Interviewer: The target is the antibiotic biosynthesis monooxygenase from an Acetobacteraceae bacterium: MAAKAKVTQTSAQRAHKAENKGKDAPKSLYAVITALPGHEAEVSKLLDGMAKNVRAEKGCVRYEIYTLASDPKVFHVEESYKNDKAFQAHVSQEYGKKFNEAIKPIVKDGAAEVVFLTNQK

The starting nanobody, numbered sequentially along its chain, is: QVQLQESGGGLVQAGGSLRLSCAASGGRISGLNMGWFRQAPGKEREFVAASTWAGGRTYYADSVRGRFTISRDNAKNTVYLEMNSLKPEDTAVYYCAAGWIPPRYLDVAPQYAFWGQGTQVTVSS

Predicted starting complex, target first:
């Protein structure tokens, strides 16, 4: 009898699902991408291409690219999506996967850092 | 879209061991920071362990340090949590999570983009 597994997963599934209900709110985040020395222009060009694709997504509210005023190697991207579903659709895109592979050899730690934000009322 | 599925939970006696697995599909775990969280009934979800992509570093909550080990197998697209010397207070639903979290937020559940559905671990006294 496999009743244990069924019973064990039910309350966990409910708790996880209840936590996810707050995901109807806008999904906001910032990403930080630090180009390795000499790769600033290439990262900038890759981000320009990424921005064109992301801004065309139906669920994209905001995609704005900056560098730190003090350091042009450090790219800061401000992003917002209509809700969690729109964000999940965004991260599923092939152009995003290609972007992540392309930046791997030319950015610090081989990846962006992403911090999620809560919109203030 | 990355999907995470935990397995390996169950009932174990205090002092025993379990190994949890978190299989990823729809995307590679390479490039992602991975974490384990747990939630006991009536309690907030708490950090257990994390494994970074860059540098291969591991981080543990004080309550599990020395007893639990997080590891990765990139070829199998899977993350593990080896749990030894289990105590009744380890009883919880264990969740695997993933994202692009900077190291300073690895213990902050809302910073993880992808979550599994959880697996129950019950440690009898």
């Amino acid at each position: 009898m496999a009743a244990k597994a069924k019973v064990t997963q039910t309350s966990a599934q409910r708790a996880h699902k209840a936590e996810n209900k707050g995901k109807d709110a806008p999904k906001s985040l910032y990403a930080v991408i630090t180009a390795l020395p000499g790769h600033e222009a290439e990262v900038s060009k890759l981000l320009d291409g990424m921005a064109k694709n992301v801004r065309a997504e139906k669920g994209c509210v905001r995609y704005e690219i900056y560098t730190l005023a003090s350091d042009p190697k450090v790219f800061h991207v401000e992003e917002s999506y209509k809700n969690d579903k729109a964000f999940q659709a965004h991260v599923s895109q092939e152009y995003g996967k290609k972007f992540n592979e392309a930046i791997k050899p030319i950015v610090k730690d081989g990846a962006a850092e992403v911090v999620f934000l809560t919109n203030q009322k | 879209q990355v999907q995470l599925q935990e397995s390996g939970g169950g009932l174990v006696q205090a002092g025993g061991s379990l190994r949890l697995s978190c299989a990823a599909s729809g995307g590679r775990i390479s490039g992602l920071n991975m974490g384990w969280f747990r939630q006991a009934p009536g309690k907030e979800r708490e950090f257990v362990a994390a494994s970074t992509w860059a540098g291969g570093r591991t981080y543990y909550a004080d309550s599990v340090r020395g007893r639990f080990t997080i590891s990765r197998d990139n070829a199998k697209n899977t993350v593990y949590l080896e749990m030894n010397s289990l105590k009744p207070e380890d009883t919880a639903v264990y969740y695997c999570a993933a994202g692009w979290i900077p190291p300073r937020y690895l213990d902050v559940a809302p910073q993880y983009a992808f979550w599994g559905q959880g697996t129950q671990v019950t440690v009898s006294s």

Designer: Every structure and binding change here is a computer prediction, not a laboratory measurement.

Interviewer: The first round puts valine in place of Tyr105 and proline in place of Phe114 in the binder's CDR3 loop. The originals rest against target Val115 and Val91, respectively. For predicted binding, is that a help, a hindrance or neither?

Designer: A large hindrance, leaving no reliable binding position. Both aromatic contacts may matter, and proline could distort the backbone, but the two effects can't be separated.

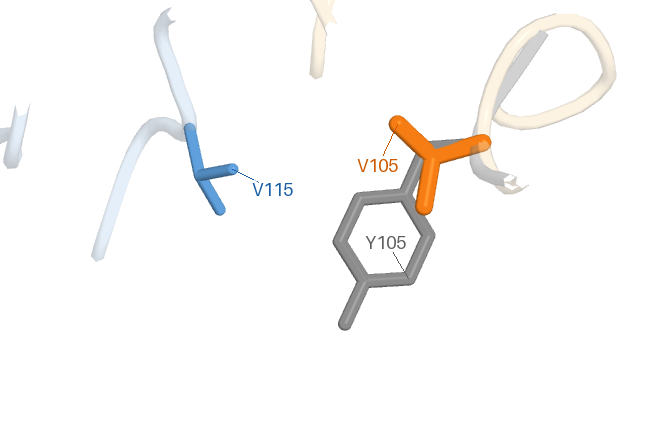
Valine in place of Tyr105 near target Val115, overlaid on the earlier pose, with the old side chain gray, the new orange and the target blue. Dashes in these pictures mark polar contacts in a single prediction; a bond that most other predictions lack is treated as absent in the text.

Interviewer: Next is leucine in place of Ser30, a CDR1 residue that grazes target Lys104. How does predicted binding compare with the starting design?

Designer: It is worse. Leucine finds no lasting contact, and a bulky, greasy side chain may be awkward beside this charged patch.

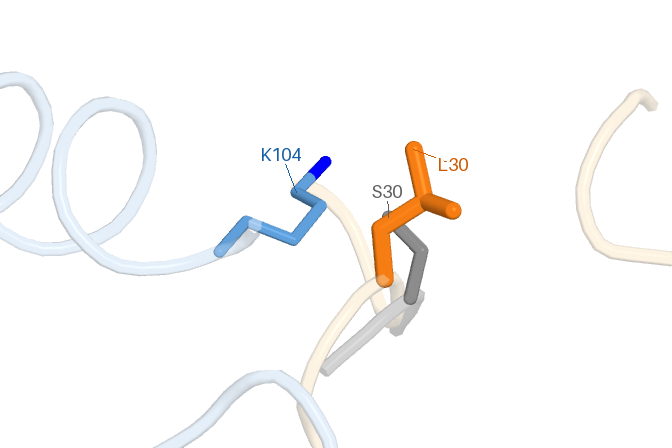
Leucine in place of Ser30, with target Lys104.

Interviewer: Is threonine in place of Ile101, which brushes target Val114 from CDR3, a predicted improvement or a regression?

Designer: An improvement, and it is kept. The binder shifts, yet threonine brushes Val114 just as lightly, so the contacts don't explain the gain. A smaller, more polar side chain may suit a position so little buried by the target.

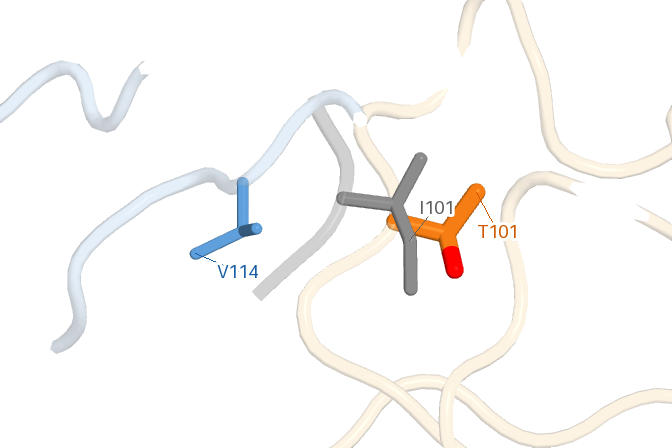
Threonine in place of Ile101, with target Val114.

Interviewer: Arg28 in CDR1 has no consistent target contact. True or false: leucine in place of Arg28 weakens predicted binding.

Designer: False, it strengthens it, and leucine stays alongside Thr101. It has no consistent contact either, but the binder moves and its Gln1 gains a hydrogen bond to target Ser92. Shedding a positive charge near the target's lysine-bearing helix might help.

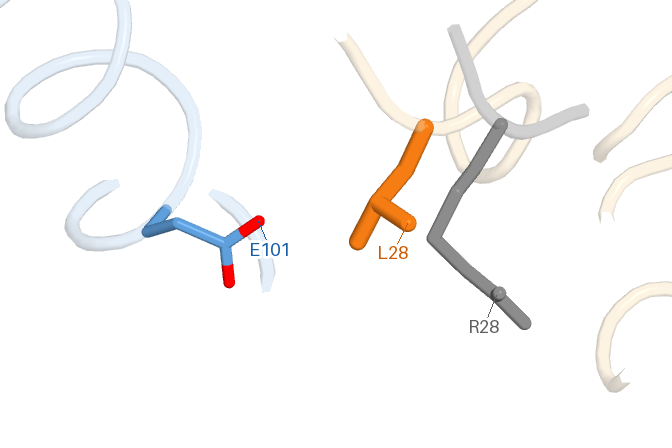
Leucine in place of Arg28, with target Glu101.

Interviewer: What is the predicted verdict on tryptophan in place of Pro110, a CDR3 residue just touching target Phe116?

Designer: A large hindrance. Tryptophan does settle against Phe116, but the binder shifts and its Gln1 loses the bond to target Ser92. Proline's rigidity, or its small size, may be worth more than added aromatic contact.

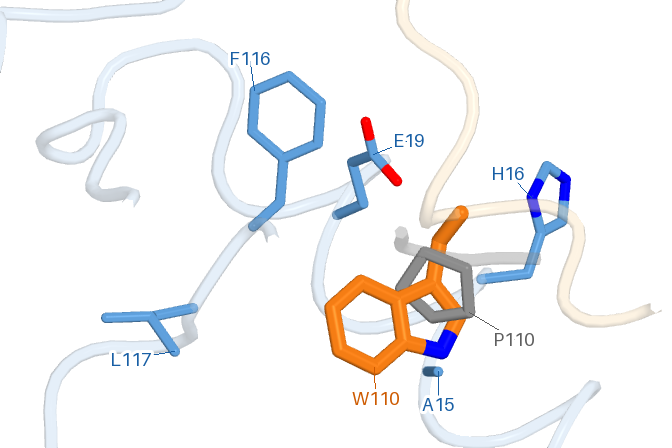
Tryptophan in place of Pro110, with target residues including Glu19 and Phe116.

Interviewer: Now phenylalanine goes in place of Ile29, which has no stable target contact, and arginine in place of Pro103, which skims target Glu113. How does this compare with the best design so far?

Designer: It is predicted to bind better, and both are carried forward. Neither new residue holds a contact, and as the binder shifts, its Gln1 loses the bond to target Ser92, so that bond seems dispensable. The loops may settle more favorably, but neither replacement can be credited alone.

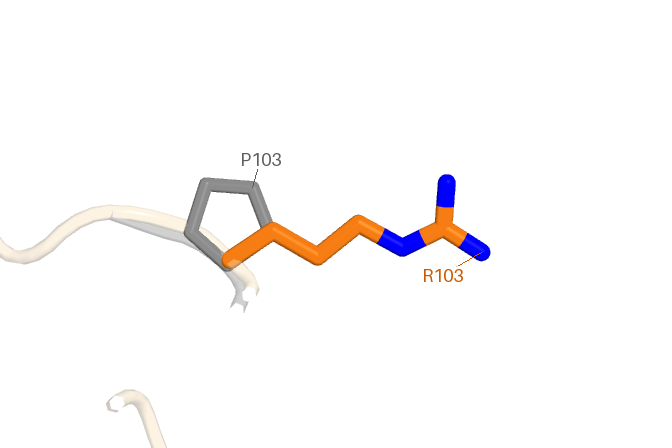
Arginine in place of Pro103, with the old binder overlaid on the new pose and no target residue close enough to draw.

Interviewer: Gly26 in CDR1 lightly touches target Lys97. Is arginine in place of Gly26 a predicted improvement or a regression?

Designer: Neither; it performs on par and isn't kept. The binder shifts and arginine finds no regular partner, suggesting this position is peripheral.

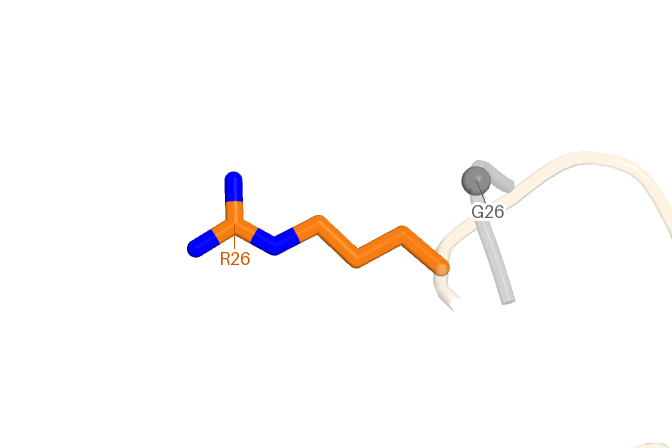
Arginine in place of Gly26, with no target residue close enough to draw.

Interviewer: Binder Leu28 now lies against target Lys97, while Thr101 brushes Val114. True or false: restoring arginine in place of Leu28 and isoleucine in place of Thr101 weakens predicted binding.

Designer: True, greatly. Arginine only grazes target Lys97 and Glu101, isoleucine still brushes Val114, and the shifted binder loses Trp100's contact with target Glu113. Leucine may suit the hydrocarbon stem of Lys97 better than another positive charge does. The loss fits both earlier gains, though it can't be apportioned.

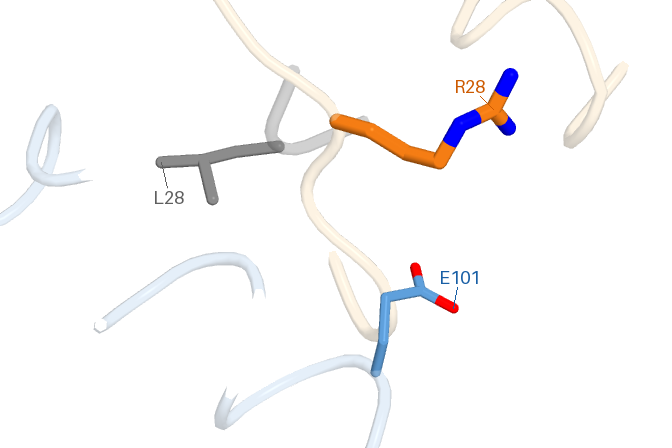
Arginine in place of Leu28, with target Glu101 and the old binder overlaid on the new pose.

Interviewer: Gln111 in CDR3 sits against target Val115 and Phe116 and hydrogen-bonds to the latter's backbone. Is arginine in place of Gln111 expected to help, hinder or do neither?

Designer: It hinders severely, and no dependable pose emerges. Glutamine's neutral amide probably has the right reach for that backbone, which the longer, charged arginine may not match.

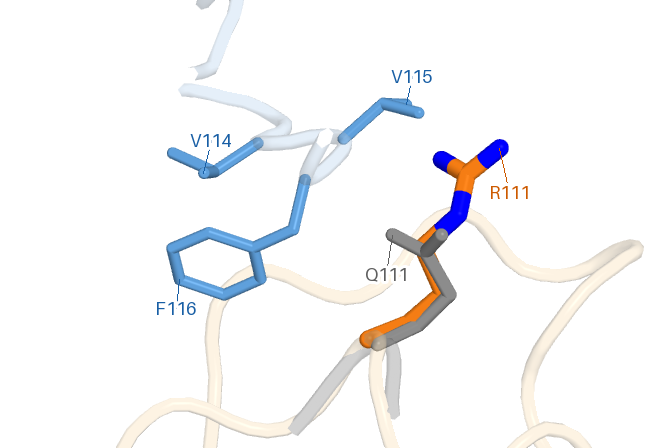
Arginine in place of Gln111, overlaid on the earlier pose, with target Val114, Val115 and Phe116.

Interviewer: Take alanine in place of Ser30 with aspartate in place of Tyr112 in CDR3. The serine grazes target Glu101 and Lys104, and the tyrosine grazes Phe116. How does predicted binding compare with the best design so far?

Designer: It is far worse, with no convincing placement on the target. Trading an aromatic ring for a charge near hydrophobic Phe116 is a plausible cause, but alanine could contribute.

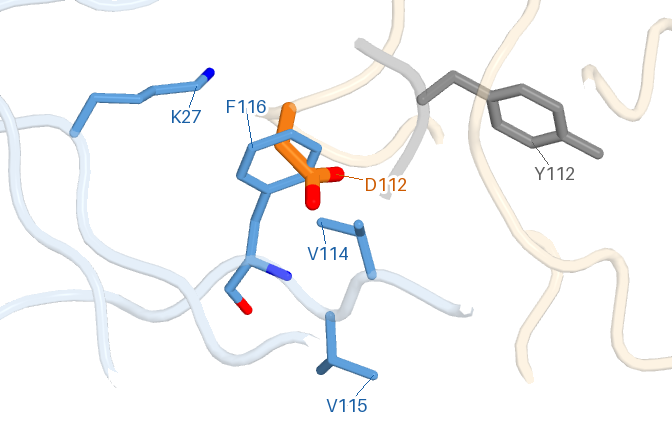
Aspartate in place of Tyr112, overlaid on the earlier pose, with target Lys27, Val114, Val115 and Phe116.

Interviewer: And glycine alone in place of Ser30, beside that same Glu101 and Lys104: a predicted improvement or a regression?

Designer: Neither, so serine stays. Glycine loses those faint contacts at little apparent cost, suggesting that leucine's earlier problem is its bulk.

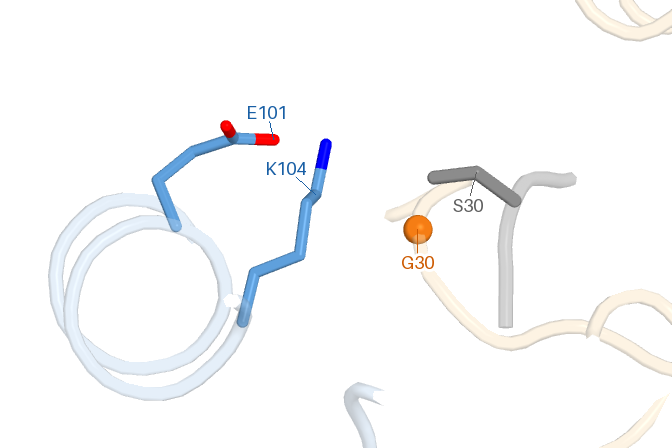
Glycine in place of Ser30, with target Glu101 and Lys104.

Interviewer: In CDR3, Pro102 nestles against target Glu113 and Val115, and Gln111 holds Val115 and Phe116. True or false: lysine in place of Pro102 with serine in place of Gln111 weakens predicted binding.

Designer: True, drastically, and the binder has no credible pose. Lysine gives up proline's compact, rigid ring, and serine may be too short for the backbone hydrogen bond. Either could be responsible.

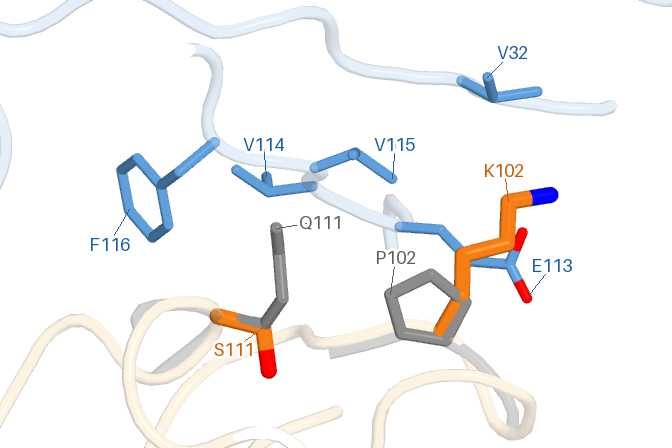
Lysine in place of Pro102 and serine in place of Gln111, overlaid on the earlier pose, with target residues including Glu113, Val115 and Phe116.

Interviewer: What is the predicted verdict on isoleucine in place of Leu28 with threonine in place of Trp100? The leucine leans on target Lys97. The CDR3 tryptophan covers target Val91, Glu113 and Val114, with a backbone-to-backbone hydrogen bond to Val114.

Designer: A major hindrance, with no trustworthy binding arrangement. Losing the broad tryptophan ring seems the likelier cause, since isoleucine resembles leucine, but neither is isolated.

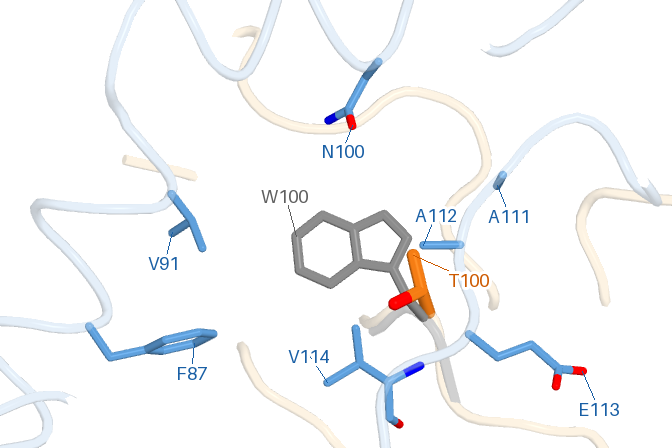
Threonine in place of Trp100, overlaid on the earlier pose, with target residues including Val91, Glu113 and Val114.

Interviewer: With serine in place of Phe114, which rests on target Val91, how does the binder compare with the best design so far?

Designer: It is predicted to bind worse. Serine keeps no contact and is probably too small and polar to cover that valine.

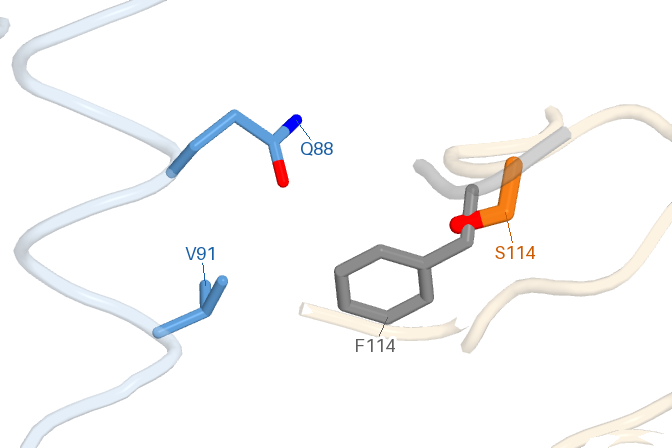
Serine in place of Phe114, with target Gln88 and Val91.

Interviewer: Is tryptophan in place of Phe114, at that same Val91 contact, a predicted improvement or a regression?

Designer: Neither, so phenylalanine remains. The binder shifts, and tryptophan covers Val91 while adding a hydrogen bond to target Gln88. Aromatic coverage seems to matter more than the extra bond.

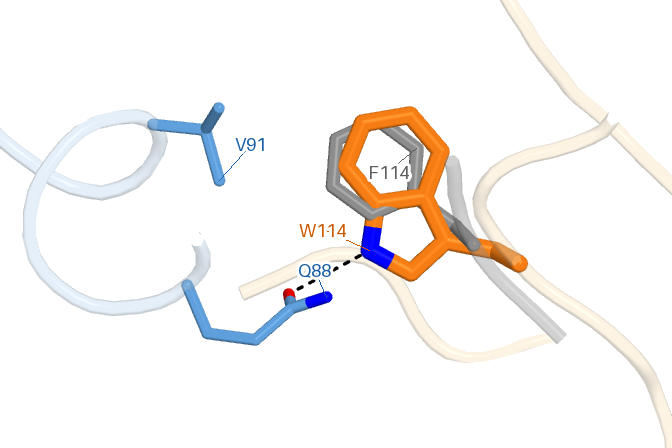
Tryptophan in place of Phe114, with target Gln88 and Val91.

Interviewer: Which design comes out best overall?

Designer: The one carrying Leu28, Phe29, Thr101 and Arg103. It is predicted to bind far better than the start, with a confidently modelled interface: QVQLQESGGGLVQAGGSLRLSCAASGGLFSGLNMGWFRQAPGKEREFVAASTWAGGRTYYADSVRGRFTISRDNAKNTVYLEMNSLKPEDTAVYYCAAGWTPRRYLDVAPQYAFWGQGTQVTVSS

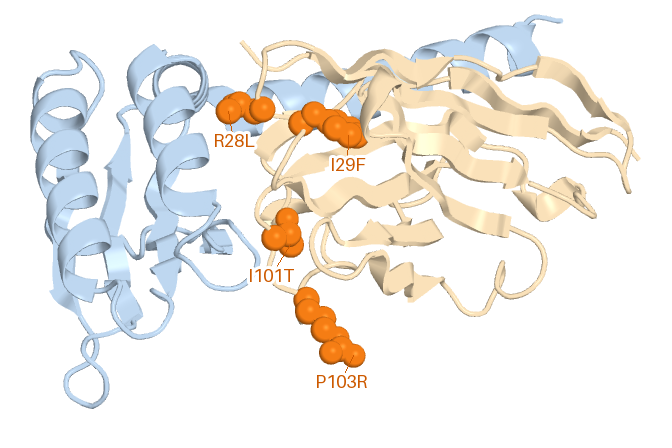
The whole final complex, with the target pale blue, the binder pale orange and side chains that differ from the start as orange spheres.

Interviewer: What does this target want from a binder?

Designer: The predictions favor a CDR3 that grips the target strand from Glu113 to Phe116 and the neighboring helix at Val91. That means large aromatics at binder positions 100 and 114, compact proline at 102, tyrosine at 105 against Val115, and glutamine at 111 to reach Phe116's backbone. Support for 100, 102 and 105 is less direct, resting on contacts and paired replacements.

Around that core, binder Arg104 hydrogen-bonds to target Tyr30, and binder Ala113 meets target Phe87, Gln88 and Phe116. Binder Leu28, Trp53 and Ala54 rest on target Lys97, Lys104 and Asp109, respectively.

The predictions also favor leucine over arginine at binder position 28, threonine over isoleucine at 101, and the Phe29 and Arg103 pair. They argue against bulk at 30 or 110, arginine at 111, a small polar residue at 114 and, tentatively, a negative charge at 112.